# Side-chain swaps in a minibinder against RimP

The target is ribosome maturation factor RimP from Ignavibacteriota.

Target sequence: MKNIIKDFAEEIAGEEGFLLINSITKGSTRNPAFEIYIDSKNGISADDCAEFSRKIKQKIELTEIGELNYKLIVSSPGIDEPIKFLEQYHKHINREFKLSYNDGNNVLSIEAKLIGIEEDELIFNYKKEEIKINFNKIKKAKVKISF

Starting binder sequence: SEEEEAEREFQEALERFRRKITRVERVIRERGLAYHLWFGINVKGRSLLFRGRFESPESELVRAAARLIERVGEEGTELSDEEFDRLIEEFERQ

Predicted structure:
């Protein structure tokens, strides 16, 4: 059940140029709730989520799952969700991050402001110094929520 | 059949609602507010979910945006164009 929904979501995301961030199945076998989180380099609008919902519903209705009393939720990820893809960083330039990364020897945890992206290099301002961290060295990155 | 007609009516109402949520996002974004918006459907019940959570500091403007989203989400596909325009105008006066 959840693998089928994830496969549909991956297919549609690929066709639309979106990133599939997460696919969660909740509820009971007879009354499942499918939560799908999508993103893009430029962000995701509520209308993007509505259209994605329409497309995935069409695929679900061709299967046995279509006979169930299901709920389908499509959303952008919450700002407190860890960043998974390089493309997601672009819209967060000038935001503070909590990140951990491998510097070659150790995993370091810092808070720094993302100030730029050059190919696969993330440029942060940390304690008034520029540091470059390759995307593939990032272990975890979250945008800091500010008030 | 009744089921087919109900589904067609819901899909038409959903398309009208999609245009409304596009306007809601636009007016909120124009004010520089950061919101996390959820869109969902209850497929068998033919109802929808449209919600938001603040990511901006609490303010009268943020509270007004929350009221707009809450009202639009509560009414869903039953929200008339006239009432929607009134809600938008009320928000834009903030």
């Amino acid at each position: 059940m959840k693998n089928i929904i994830k496969d549909f979501a991956e297919e549609i995301a690929g066709e639309e140029g979106f990133l599939l961030i997460n696919s969660i199945t909740k509820g009971s076998t007879r009354n499942p709730a499918f939560e799908i989180y999508i993103d893009s380099k430029n962000g995701i609008s509520a209308d993007d989520c509505a259209e994605f919902s329409r497309k995935i519903k069409q695929k679900i209705e061709l299967t046995e799952i279509g006979e169930l009393n299901y709920k389908l939720i499509v959303s952008s990820p919450g700002i407190d969700e860890p960043i998974k893809f390089l493309e997601q960083y672009h819209k967060h330039i000038n935001r503070e991050f909590k990140l951990s990364y491998n510097d070659g020897n150790n995993v370091l945890s810092i808070e720094a402001k993302l100030i730029g992206i050059e190919e696969d290099e993330l440029i942060f301002n940390y304690k008034k110094e520029e540091i470059k961290i390759n995307f593939n060295k990032i272990k975890k990155a979250k945008v800091k929520i500010s008030f | 059949s009744e089921e087919e007609e109900a589904e067609r009516e819901f899909q038409e109402a959903l398309e009208r609602f999609r245009r409304k949520i596009t306007r809601v996002e636009r007016v909120i974004r124009e004010r520089g507010l950061a919101y996390h918006l959820w869109f969902g459907i209850n497929v068998k019940g033919r109802s929808l979910l449209f919600r938001g959570r603040f990511e901006s500091p609490e303010s009268e403007l943020v509270r007004a945006a929350a009221r707009l989203i809450e009202r639009v989400g509560e009414e869903g596909t039953e929200l008339s164009d006239e009432e929607f325009d009134r809600l938008i105008e009320e928000f834009e006066r903030q």

All structures and outcomes here are computed predictions, with no binding measurements behind them.

## Variant 1

Phe39Leu/Ile41Lys/Glu55Lys is predicted to be strongly damaging. In the starting binder, first-strand residues Phe39 and Ile41 pair with the backbone of target Val74 and Leu72, while loop residue Glu55 touches target Ile79. The variant has no reliable pose, and no single swap can be blamed. The starting design remains the current lead.

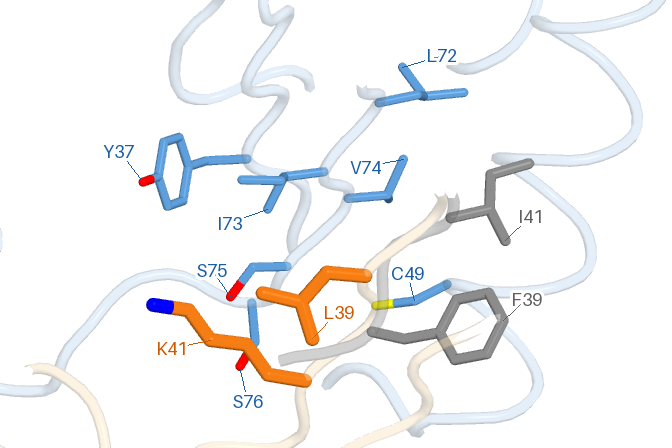
Phe39Leu and Ile41Lys near target Leu72 and Val74, with old side chains gray, new ones orange and target residues blue. The close-ups each come from a single predicted structure, whose polar contacts are dashed; the text counts only contacts that most of the models share.

## Variant 2

Leu37Pro is predicted to be highly beneficial. On the first strand, leucine offers only a backbone hydrogen bond to target Ser75. Proline keeps it, pairs with the backbone of target Ser76, and nestles against target Ile44, Ser45, Ala46 and Cys49. Its compact, rigid ring probably fits this hollow and steadies the strand, outweighing the hydrogen bonds that binder His36 loses to target Ser75 and Ser76. This becomes the current lead.

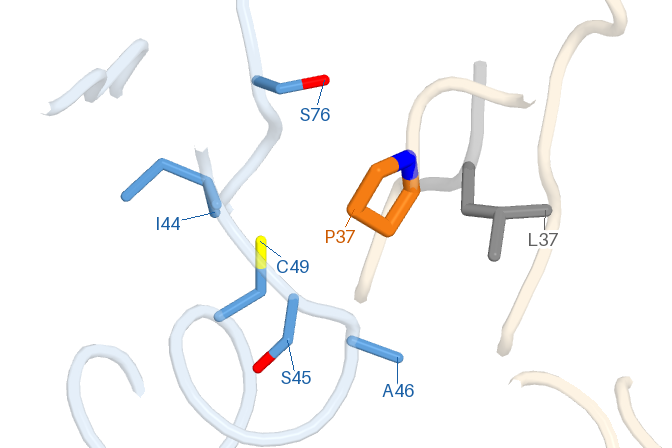
Leu37Pro with target Ile44, Ser45, Ala46, Cys49 and Ser76.

## Variant 3

For Val43Leu/Glu55Tyr, the prediction is severely deleterious. In the current lead's loops, Val43 pairs with target Tyr70 and Glu55 forms a salt bridge with target Arg95. Tyrosine cannot supply that charge, but without a dependable pose the cause stays uncertain.

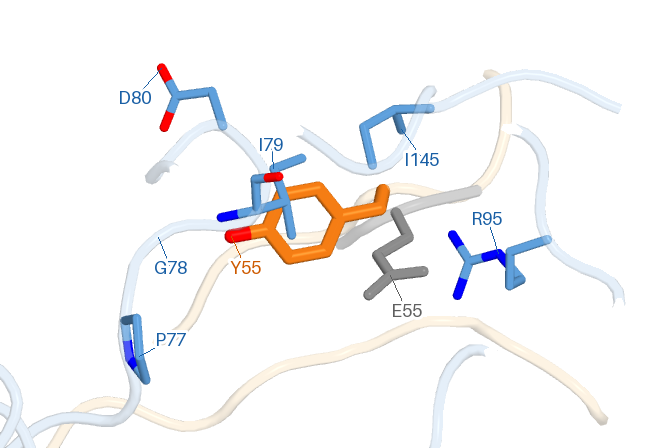
Glu55Tyr, laid onto the current lead's pose, near target Ile79 and Arg95.

## Variant 4

Phe10Tyr/Phe54Met is predicted to be very damaging. Either ring at helix position 10 rests against target Lys57, and second-strand position 54 has no lasting target contact before or after. Binder Glu55 loses its salt bridge to target Arg95, suggesting an indirect effect.

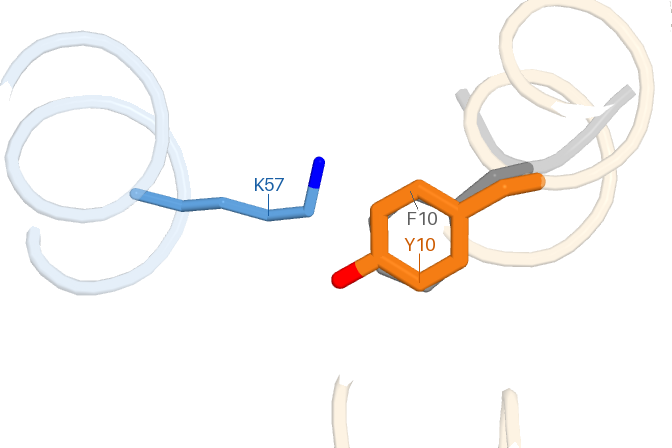
Phe10Tyr beside target Lys57.

## Variant 5

A strongly deleterious result is predicted for Glu25His/Phe39Tyr/Ile41Leu. Histidine gives up the helix's hydrogen bond to the backbone of target Ala46. Strand pairing survives, but binder Tyr39 leaves the patch of target Cys49, Ala50 and Ser53, and binder Leu41 loses side-chain contact with target Leu72. Any of these losses could contribute.

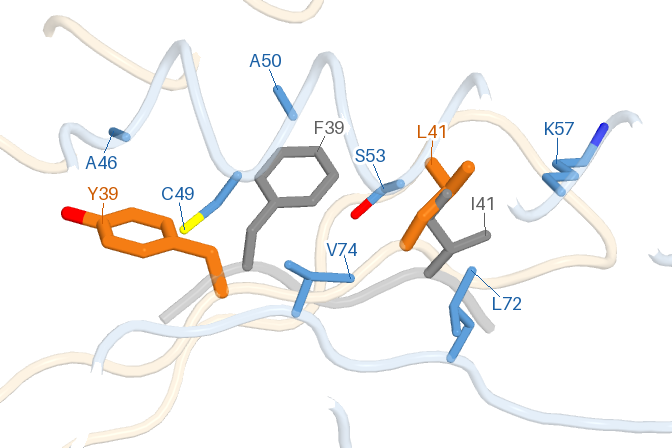
Phe39Tyr and Ile41Leu with target Ala46, Cys49, Ala50, Ser53 and Leu72.

## Variant 6

Phe39Leu/Phe54Val is predicted to be highly damaging. Leucine still meets target Cys49 and Ala50 but no longer reaches Ser53. Binder position 54 again makes no steady target contact, so shrinking it may disturb the binder's own packing, though the two swaps are not separated here.

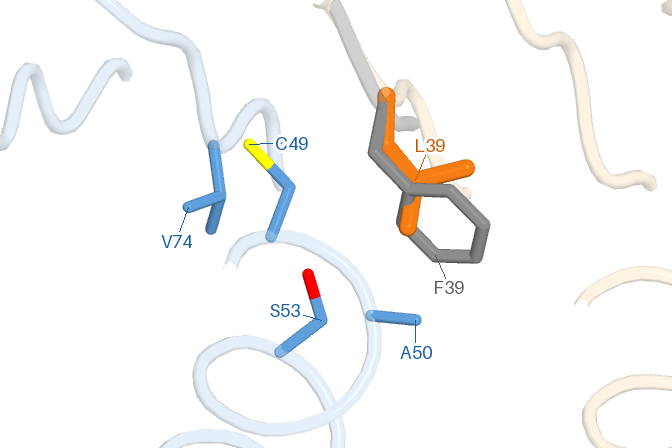
Phe39Leu with target Cys49, Ala50, Ser53 and Val74.

## Variant 7

On its own, Pro57Trp is predicted to be deleterious. The loop proline lies against target Phe147, whereas tryptophan finds no stable partner and binder Glu58 takes over the contact. The large ring probably fits this loop poorly.

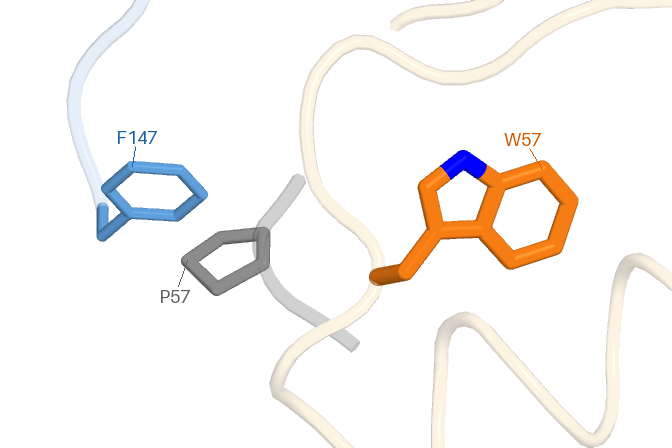
Pro57Trp near target Phe147.

## Variant 8

Val43Tyr/Pro57Phe is also predicted to be damaging. Binder Tyr43 keeps the backbone bond to target Tyr70 but loses the packing against it, and binder Phe57 loses touch with target Phe147. In both loops, a bigger side chain yields less contact.

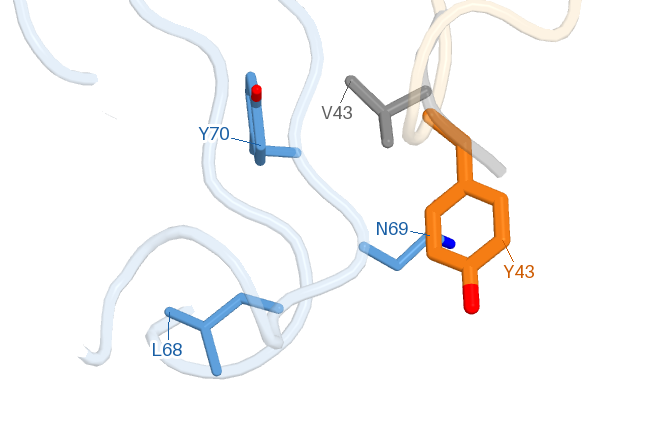
Val43Tyr beside target Leu68, Asn69 and Tyr70.

## Variant 9

The prediction for His36Val/Phe39Trp/Val43Tyr is strongly deleterious. Valine cannot reproduce the side-chain hydrogen bond from binder His36 to the backbone of target Pro77, and tryptophan may crowd target Cys49 and Ala50. These ideas are tentative because the variant settles into no trustworthy pose.

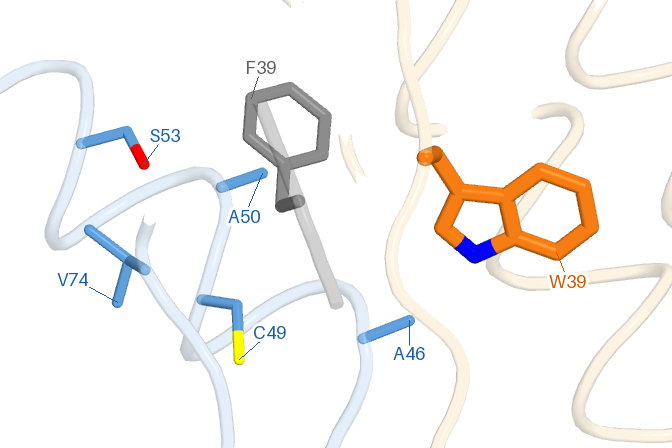
Phe39Trp, laid onto the current lead's pose, near target Cys49, Ala50 and Ser53.

## Variant 10

Ile21Trp/Trp38Lys is predicted to be severely damaging. Helix position 21 loses its contact with target Ala46, while strand position 38 moves from target Ile73 and Ser75 to Ser76, Pro77 and Gly78. The whole pose shifts, and binder Arg18 loses its salt bridge to target Glu51. One possibility is that tryptophan is too bulky to sit beside target Ala46.

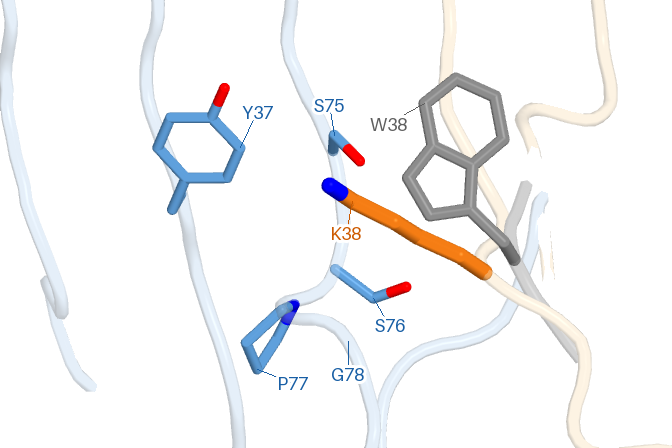
Trp38Lys near target Ser75, Ser76, Pro77 and Gly78, with the old binder laid onto the new pose.

## Variant 11

Together, Gln11Phe/Leu14Arg/Val43Ile are predicted to be very deleterious. On the binder's helix, Phe11 loses a glancing contact with target Arg54, and Arg14 puts a positive charge beside that same residue, where leucine offered a nonpolar surface. Repulsion is a plausible cost. Binder Ile43 keeps its hold on target Tyr70 and also reaches target Lys57.

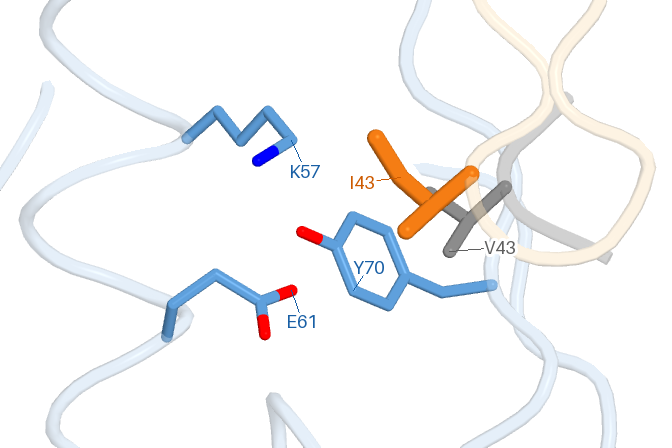
Val43Ile with target Lys57, Glu61 and Tyr70.

## Variant 12

Pro37Ile/Glu55Leu/Ser59Gly is predicted to be strongly damaging. Of the target residues cradling the proline, isoleucine leans only on Ala46, and the backbone pairing with target Ser76 disappears. Leucine removes the salt bridge to target Arg95, while loop position 59 has no steady contact either way. Losing the proline probably matters, given variant 2.

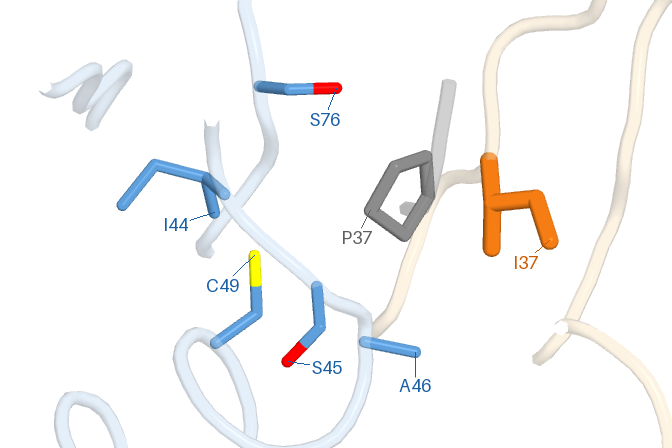
Pro37Ile with target Ile44, Ser45, Ala46, Cys49 and Ser76.

## Variant 13

Leu14Phe/Ala34Arg/Trp38Arg is predicted to be advantageous. Binder Phe14 spans target Ala50 as well as Arg54. Binder Arg38 preserves tryptophan's contacts with target Ile73 and Ser75 and adds a salt bridge to target Glu35. These gains apparently outweigh placing loop residue Arg34 near target Arg95 and losing the bridge from binder Glu7 to target Lys57. All three swaps enter the current lead.

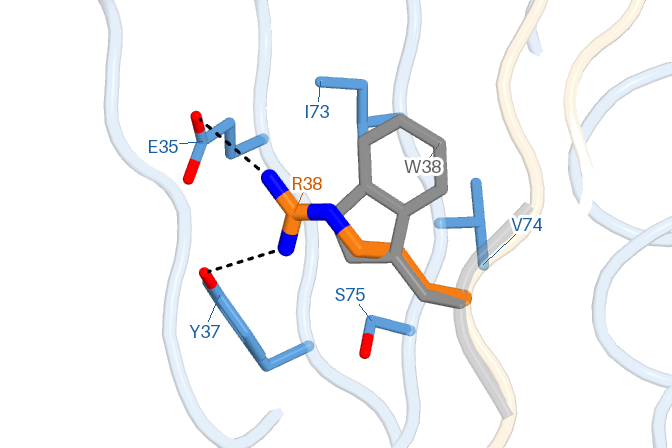
Trp38Arg with target Glu35, Tyr37, Ile73 and Ser75.

## Variant 14

A neutral effect is predicted for Gln11Asp. Glutamine only grazes target Arg54, and the shorter aspartate forms no lasting contact despite its complementary charge. Binder Glu7 regains its bridge to target Lys57, but the swap is not carried forward.

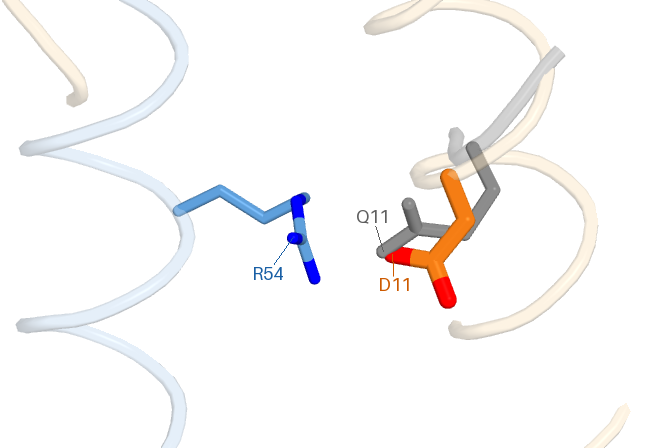
Gln11Asp near target Arg54.

## Variant 15

Phe39Leu/Arg53Glu is predicted to be beneficial. Binder Leu39 retains contact with target Cys49, Ala50 and Val74. Second-strand position 53 trades a salt bridge with target Asp80 for packing against target Ile79 and a hydrogen bond to its backbone. Elsewhere, binder Glu7 bridges to target Lys57 again and binder Glu55 reaches target Ile145.

Both swaps join the current lead. Phe39Leu also appears in variants 1 and 6, a reminder that a poor combination does not condemn each of its members.

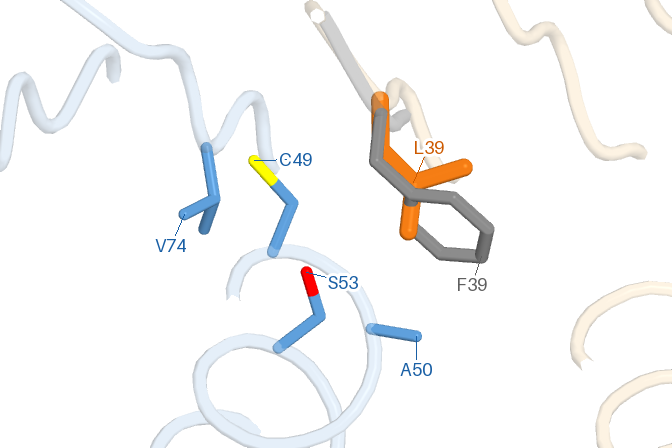
Phe39Leu beside target Cys49, Ala50, Ser53 and Val74.

## Variant 16

For Phe14Ile/Ser56Phe, the predicted effect is highly deleterious. Isoleucine loses the helix's contact with target Ala50, while the new loop phenylalanine merely brushes target Ser146 and Phe147. Binder His36 and Pro37 also lose contacts with target Pro77 and Cys49, respectively, suggesting that the disturbance spreads to the strand.

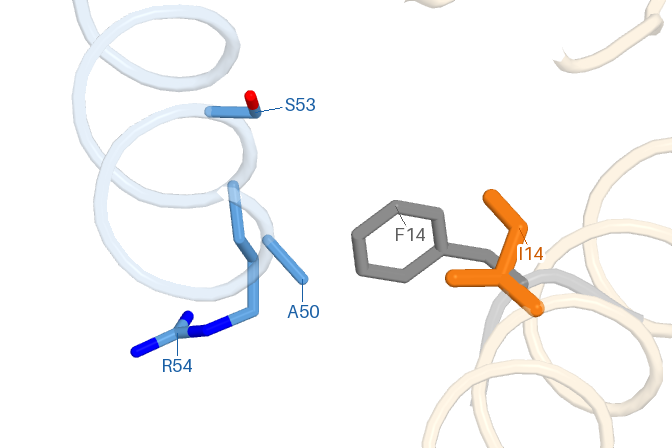
Phe14Ile with target Ala50, Ser53 and Arg54.

## Variant 17

Pro57Ala is predicted to be tolerated, with no clear gain or loss. Alanine preserves the contact with target Phe147 that tryptophan and phenylalanine lose, so small size seems more important here than proline's ring. The current lead is unchanged.

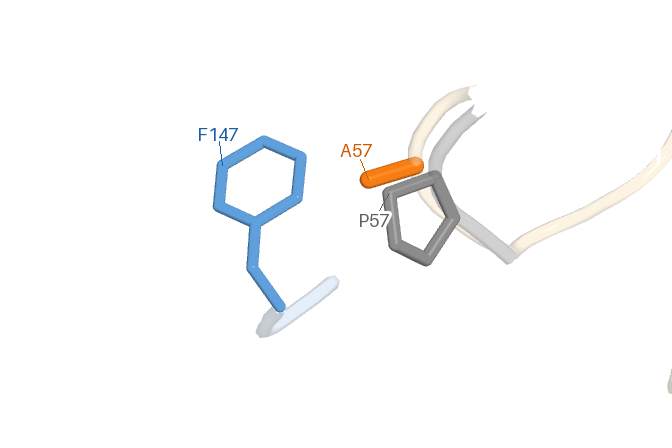
Pro57Ala beside target Phe147.

## The final design and what RimP wants

The best design is variant 15, which carries Leu14Phe/Ala34Arg/Leu37Pro/Trp38Arg/Phe39Leu/Arg53Glu and is predicted to be far better than the start.

Final binder sequence: SEEEEAEREFQEAFERFRRKITRVERVIRERGLRYHPRLGINVKGRSLLFRGEFESPESELVRAAARLIERVGEEGTELSDEEFDRLIEEFERQ

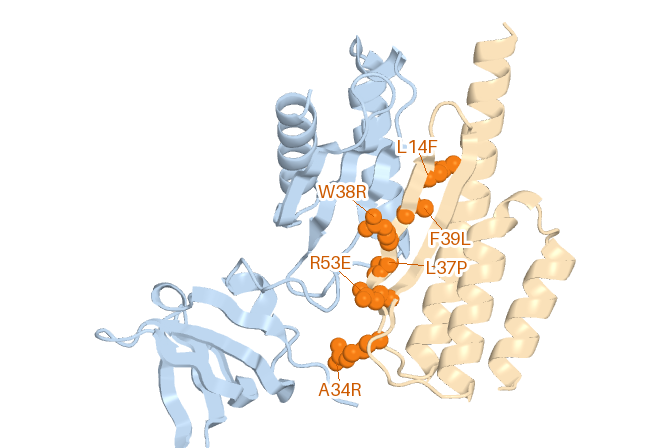
The final complex, with the target pale blue, the binder pale orange and side chains that differ from the start as orange spheres.

The predictions favor a binder whose backbone at positions 37, 39, 41 and 43 pairs with target Ser76, Val74, Leu72 and Tyr70. Proline at 37 has the clearest support, as the only swap predicted to be beneficial alone. In combinations, the predictions favor arginine at 38 reaching target Glu35, leucine or phenylalanine at 39 against target Cys49 and Ala50, and glutamate at 53 beside target Ile79.

On the binder's helix, the favored design sets Phe14 against target Ala50, Ile21 and Glu25 against target Ala46, and Arg18 opposite target Asp47 and Glu51. It also keeps His36 bonded to target Pro77, valine at 43, an acid at 55 for target Arg95, and a small residue at 57 for target Phe147.

The predictions argue against large aromatics at binder position 57. Less certainly, since these swaps come in groups, they also disfavor extra bulk at 21, 39 and 43, a positive charge at 14 beside target Arg54, and replacing binder Phe54, even though it makes no steady contact with RimP.